# Reading mutations in a minibinder against a Burkholderia repressor

The target is the putative homoprotocatechuate degradative operon repressor from Burkholderia gladioli.

Target sequence: MLAPIRSILNEFSLTEQQWRIISVLAHDDADGLGPGQIAKQCCILHPSLTGILRRLERDGVITREISNIDSRRQLIQLTARGRRLFLMISDRMEVRYRLIEEVYGRENLQNVFAALHGLKG

Starting minibinder: EEALFRIAKRFLSEEQYQLFKFDYRDFKWIRNRRGGYSEKEIMIHFALYFFIDSLGDEEAFKRFIREFINA

Every structure here, and every gain, loss or tie in binding, is computed rather than measured.

## Trial 1: p.Asp26His

Q: Would dropping p.Asp26His from consideration mean missing a better binder?

A: No, predicted binding is about the same. On the binder's second helix, Asp26 hydrogen-bonds to target Trp19, Ser23 and His27. Histidine instead lays its ring against target Trp19, Phe86 and Ser90 and hydrogen-bonds to Ser90, apparently an even trade. The starting design remains the reference, the best design so far and the base for the next trial.

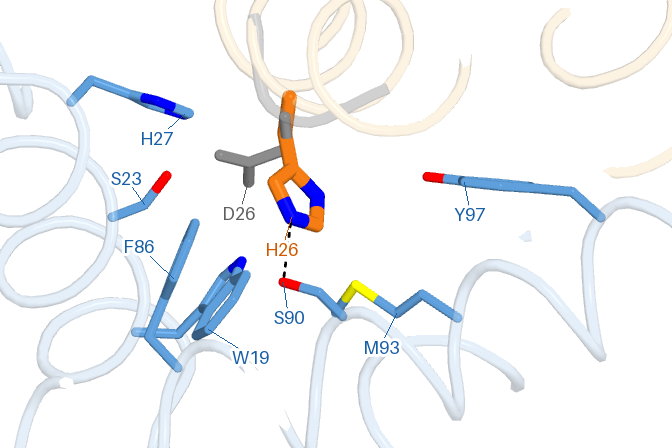
p.Asp26His, old side chain gray and new orange, with target residues including Trp19 and Ser90 in blue. Here and below, any dashes link polar atoms that lie close in one sampled model; the text counts only contacts that most of the models share.

## Trial 2: p.Asp26His and p.Ile44Val

Q: How would you characterise the outcome of p.Asp26His with p.Ile44Val?

A: Improved predicted binding. Binder Ile44, on the third helix, only grazes target Leu109, whereas the smaller valine settles against target Val112, Phe113 and Leu116. Binder Glu41 also gains contact with that phenylalanine. His26 repeats the contacts that were neutral alone, so valine probably makes the difference by fitting this hydrophobic patch better. Both mutations enter the reference.

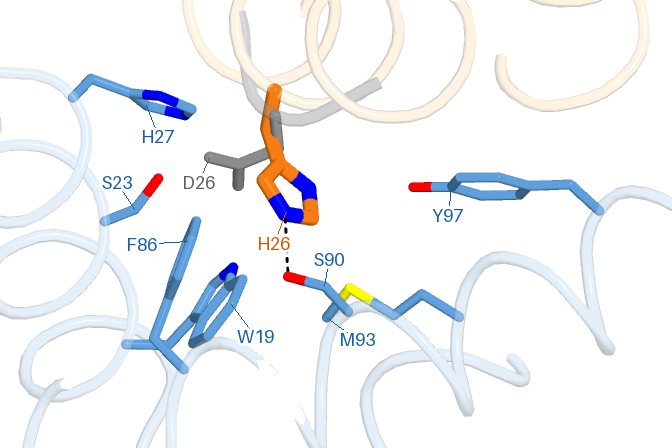
p.Asp26His beside target Trp19, Phe86 and Ser90.

## Trial 3: p.Ser54Glu and p.Phe68Tyr

Q: Would p.Ser54Glu with p.Phe68Tyr bind better or worse than the reference?

A: Better, by prediction, and both carry forward. Binder position 54 trades a faint contact with target Ala3 for one with Ile5. Binder Tyr68 touches target Leu116 less than phenylalanine does, while binder Lys40 now rests against it. These contacts do not clearly explain the gain.

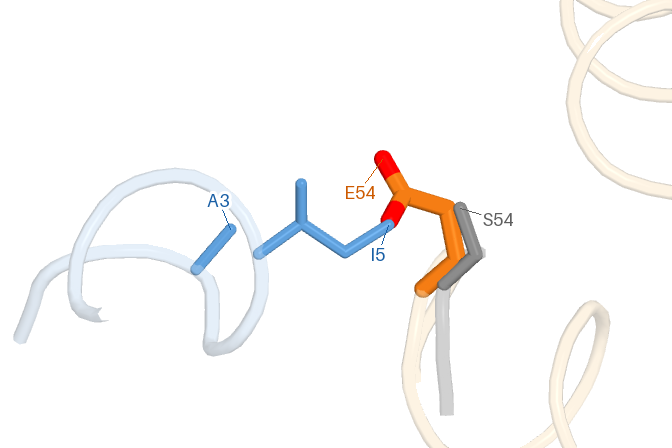
p.Ser54Glu near target Ala3 and Ile5.

## Trial 4: p.Arg31Lys and p.Leu48Asn

Q: Do p.Arg31Lys and p.Leu48Asn undermine what the reference does well?

A: Yes, modelled binding weakens, and neither is kept. Lysine preserves the salt bridge to target Glu101. Binder Leu48 nestles among target Ile100, Tyr104 and Leu109, but asparagine retains only Leu109. A polar amide in this greasy patch is the likelier cause.

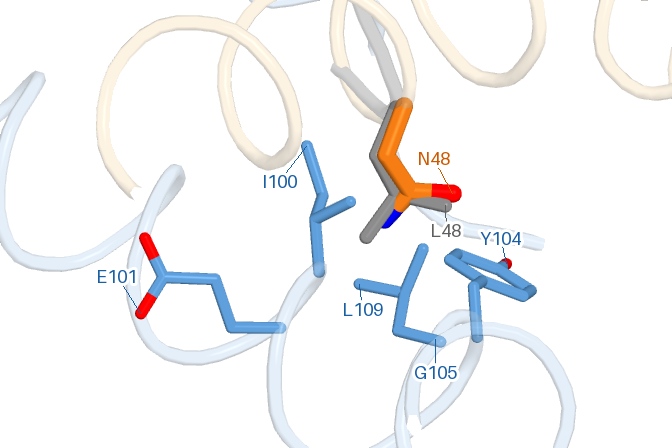
p.Leu48Asn among target Ile100, Tyr104 and Leu109.

## Trial 5: p.His45Asn and p.Tyr68Ile

Q: If we set aside p.His45Asn with p.Tyr68Ile, do we miss a better binder?

A: No, drop it; predicted binding declines sharply. Binder His45 hydrogen-bonds to target Glu101 and presses against Phe113, while the shorter asparagine scarcely reaches either. Binder position 68 only skims target Leu116 before and after, so suspicion falls mainly on losing histidine.

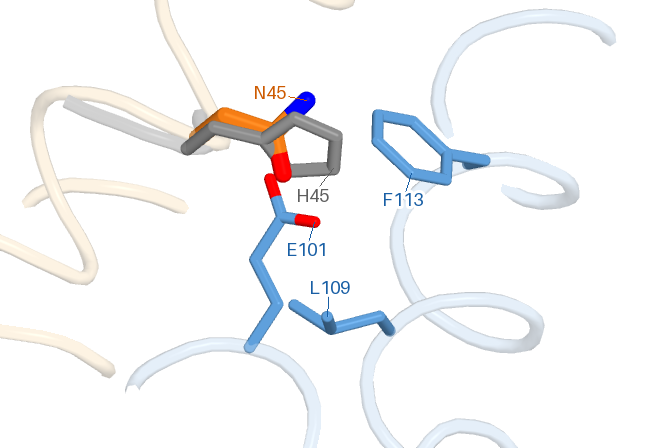
p.His45Asn facing target Glu101, Leu109 and Phe113.

## Trial 6: p.Phe11Gln and p.Phe22Ile

Q: What happens to binding with p.Phe11Gln and p.Phe22Ile?

A: It is predicted to suffer, so the reference stands. Binder Phe22 covers target Arg20, Ser23 and Val24, and isoleucine loses Ser23. Binder position 11 has no lasting target contact either way, though removing its ring could disturb the fold. Either mutation may be responsible.

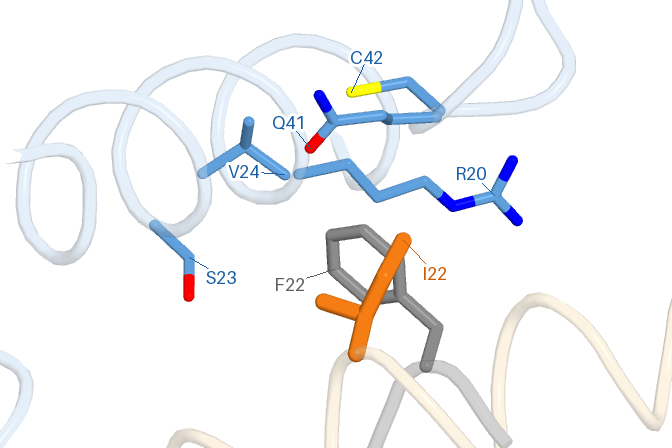
p.Phe22Ile beside target Arg20, Ser23 and Val24.

## Trial 7: p.Arg31Met and p.Tyr49Phe

Q: Is p.Arg31Met with p.Tyr49Phe better or worse than the reference?

A: Worse in the prediction, and both are discarded. Uncharged methionine forfeits binder Arg31's salt bridge to target Glu101, a plausible cost. At binder position 49, phenylalanine keeps target Tyr97 and exchanges Ile5 for Ile100.

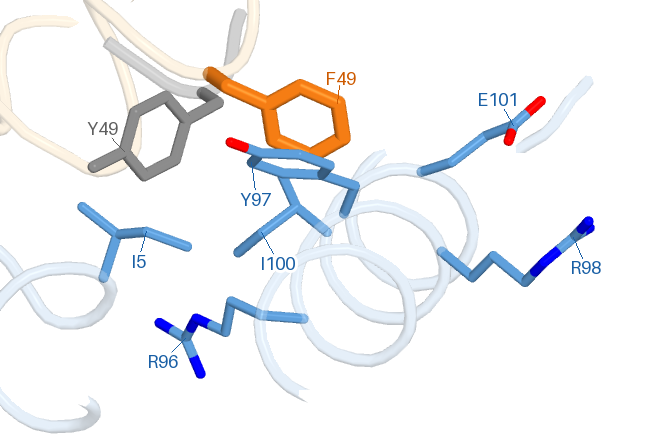
p.Tyr49Phe near target Ile5, Tyr97 and Ile100.

## Trial 8: p.Lys40Glu and p.Val44Ile

Q: Do p.Lys40Glu and p.Val44Ile undermine the reference or build on it?

A: They undermine its predicted binding and are left behind. Binder Glu40 keeps target Leu116, adds Phe113 and hydrogen-bonds to His117. Binder position 44 shifts from target Leu109 toward Leu116. The contacts alone do not explain the decline, but it agrees with trial 2's apparent preference for valine.

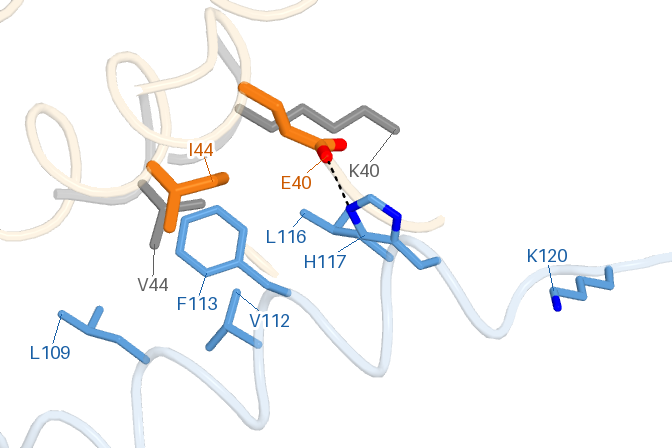
p.Val44Ile and p.Lys40Glu along target Leu109, Phe113, Leu116 and His117.

## Trial 9: p.His26Leu and p.Glu41Met

Q: Would passing over p.His26Leu with p.Glu41Met cost us a better binder?

A: No, pass it over; computed binding is far worse. Leucine still meets target Trp19 and Phe86 but cannot hydrogen-bond to Ser90. Methionine, like the glutamate it replaces, lies against target Phe113. Lost polarity at binder position 26 is a reasonable but unisolated explanation.

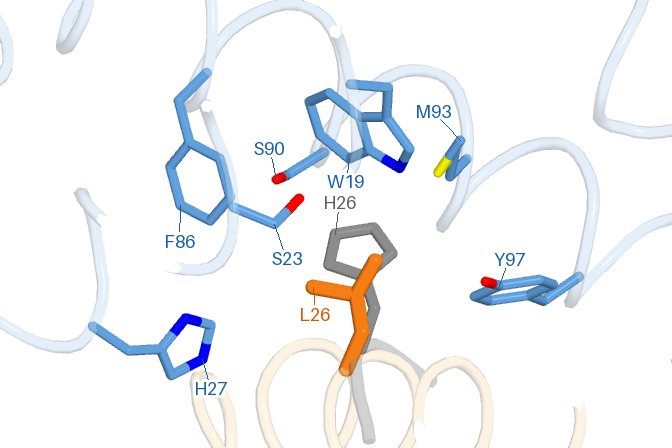
p.His26Leu beside target Trp19, Phe86 and Ser90.

## Trial 10: p.Asp23Tyr

Q: How would you describe the effect of p.Asp23Tyr?

A: Impaired predicted binding, so aspartate stays. Binder Asp23 has no steady partner here, while tyrosine reaches target Ile5 and Trp19 and hydrogen-bonds to Glu16. However, binder Lys40 and Ile69 lose target Leu116 and Ala115, respectively. The bulky ring may gain local contacts by shifting the whole binder.

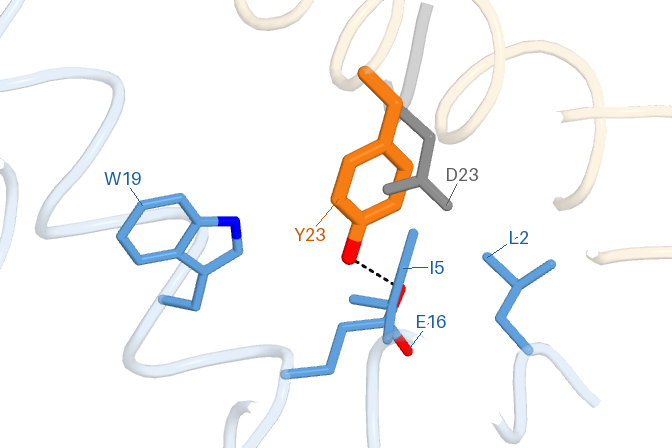
p.Asp23Tyr near target Ile5, Glu16 and Trp19.

## Trial 11: p.His26Phe and p.Asp53Met

Q: Would p.His26Phe with p.Asp53Met bind better or worse?

A: Far worse, by prediction, and neither is retained. The binder cannot be placed reliably, so its new contacts are unknown. Chemically, phenylalanine cannot supply the hydrogen bond to target Ser90, nor methionine binder Asp53's salt bridge to target Arg96. Either loss could matter.

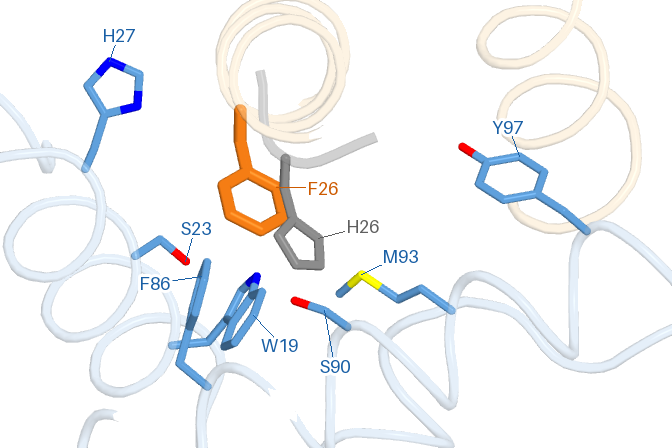
p.His26Phe with target Trp19, Phe86 and Ser90.

## Trial 12: p.Leu19Glu and p.Lys40Arg

Q: Do p.Leu19Glu and p.Lys40Arg erode the reference's strengths or add to them?

A: They erode its modelled binding, and it stays unchanged. Binder Leu19 brushes target Glu16 and Arg20. Glutamate forms a salt bridge with that arginine but also approaches the like-charged Glu16, and repulsion may outweigh the attraction. Binder Arg40 keeps contact with target Leu116 and adds a hydrogen bond to its backbone.

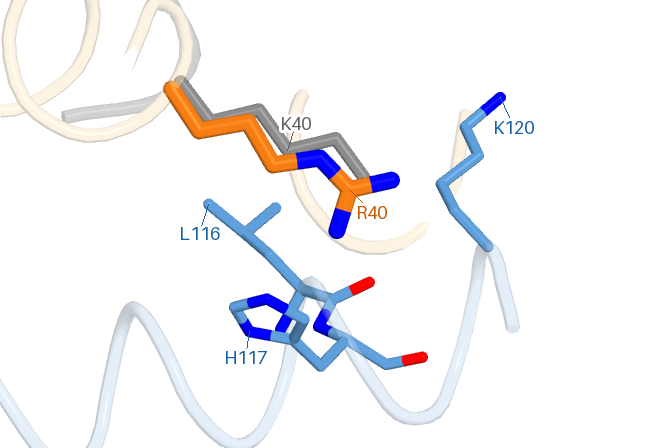
p.Lys40Arg near target Leu116, His117 and Lys120.

## Trial 13: p.Tyr49Phe

Q: Would leaving out p.Tyr49Phe alone mean missing a better binder?

A: No, it is expected to bind about the same, and tyrosine stays. The ring still meets target Tyr97, trading Ile5 for Ile100 and Glu101. The hydroxyl seems dispensable, which points to p.Arg31Met as the liability in trial 7.

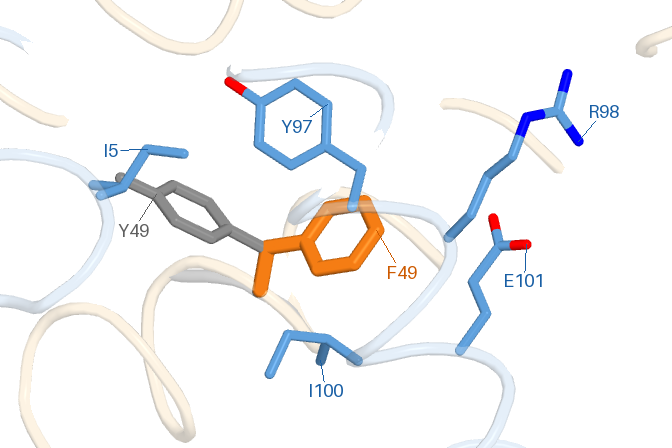
p.Tyr49Phe beside target Tyr97, Ile100 and Glu101.

## Trial 14: p.His26Asp and p.Tyr37Gly

Q: What is the binding outcome of p.His26Asp with p.Tyr37Gly?

A: Predicted binding is impaired, and neither carries forward. Aspartate gives up target Phe86 and Ser90 and restores hydrogen bonds to Trp19, Ser23 and His27. Glycine removes a glancing contact with target Arg98 and may loosen the binder's loop. Trial 1's tie makes glycine the likelier cause, though the surrounding sequence now differs.

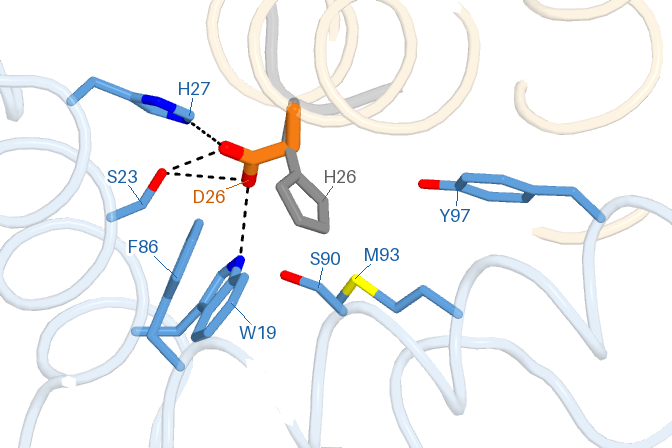
p.His26Asp beside target Trp19, Ser23 and His27.

## Trial 15: p.Leu4Phe

Q: Would p.Leu4Phe bind better or worse than the reference?

A: Better, by prediction, and it becomes the reference. Neither side chain at this position on the binder's first helix makes a lasting target contact, so the interface offers no explanation. The larger ring might steady the binder's own fold.

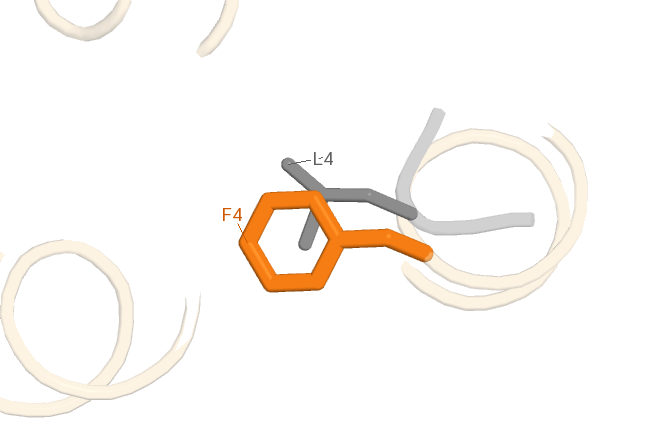
p.Leu4Phe, with no target residue close enough to draw.

## Trial 16: p.Glu41Asp and p.His45Val

Q: Do p.Glu41Asp and p.His45Val undermine what the reference achieves?

A: Yes, predicted binding falls, and both are dropped. Aspartate keeps contact with target Phe113. Valine still touches target Glu101 but loses histidine's hydrogen bond to it, along with the packing against Leu109 and Phe113. As in trial 5, losing the polar ring probably matters most.

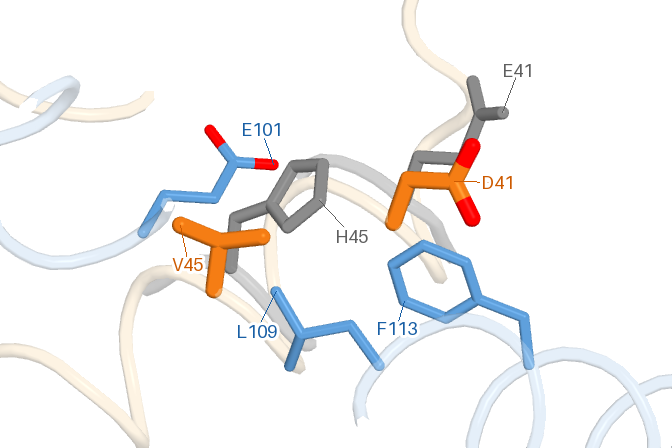
p.His45Val and p.Glu41Asp facing target Glu101, Leu109 and Phe113.

## What this target wants

The best design comes from trial 15 and carries p.Leu4Phe, p.Asp26His, p.Ile44Val, p.Ser54Glu and p.Phe68Tyr. It is predicted to bind far better than the start, with a confidently modelled interface.

Final sequence: EEAFFRIAKRFLSEEQYQLFKFDYRHFKWIRNRRGGYSEKEIMVHFALYFFIDELGDEEAFKRFIREYINA

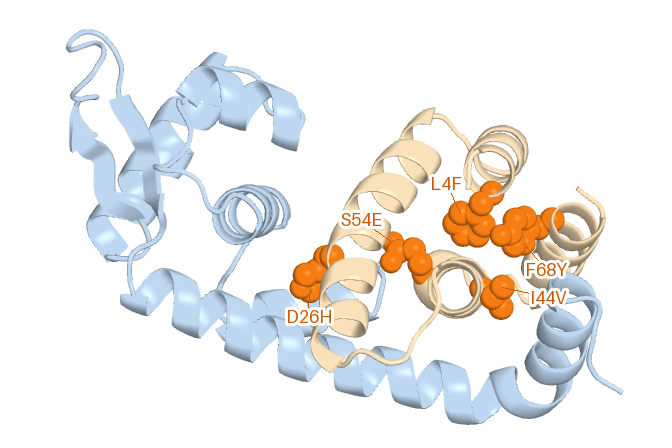
The final complex, target pale blue and binder pale orange, with side chains that differ from the start as orange spheres.

Along the binder's second helix, the predictions favor rings and charged partners. Binder Phe22 covers target Arg20, Ser23 and Val24, while binder His26 and Trp29 meet target Phe86. Position 26 appears to need a side chain that can hydrogen-bond. Binder Arg31, Arg33 and Arg34 answer the acidic stretch of target Asp91, Glu94 and Glu101, though Trp29, Arg33 and Arg34 are never varied.

On the third helix, they favor compact Val44 and hydrophobic Leu48 against the target's nonpolar surface around Leu109, His45 bonded to target Glu101, and either tyrosine or phenylalanine at 49. In the final model, binder Asp53 pairs with target Arg96, and binder Asp23 and Glu54 with target Arg6. Away from the interface, binder Phe4 also helps.

The predictions argue against a nonpolar residue at binder position 26, lost charge at 31, a polar residue at 48, smaller replacements for His45 and tyrosine at 23. Most of these warnings are inferred from paired mutations, and extra contacts alone do not guarantee better predicted binding.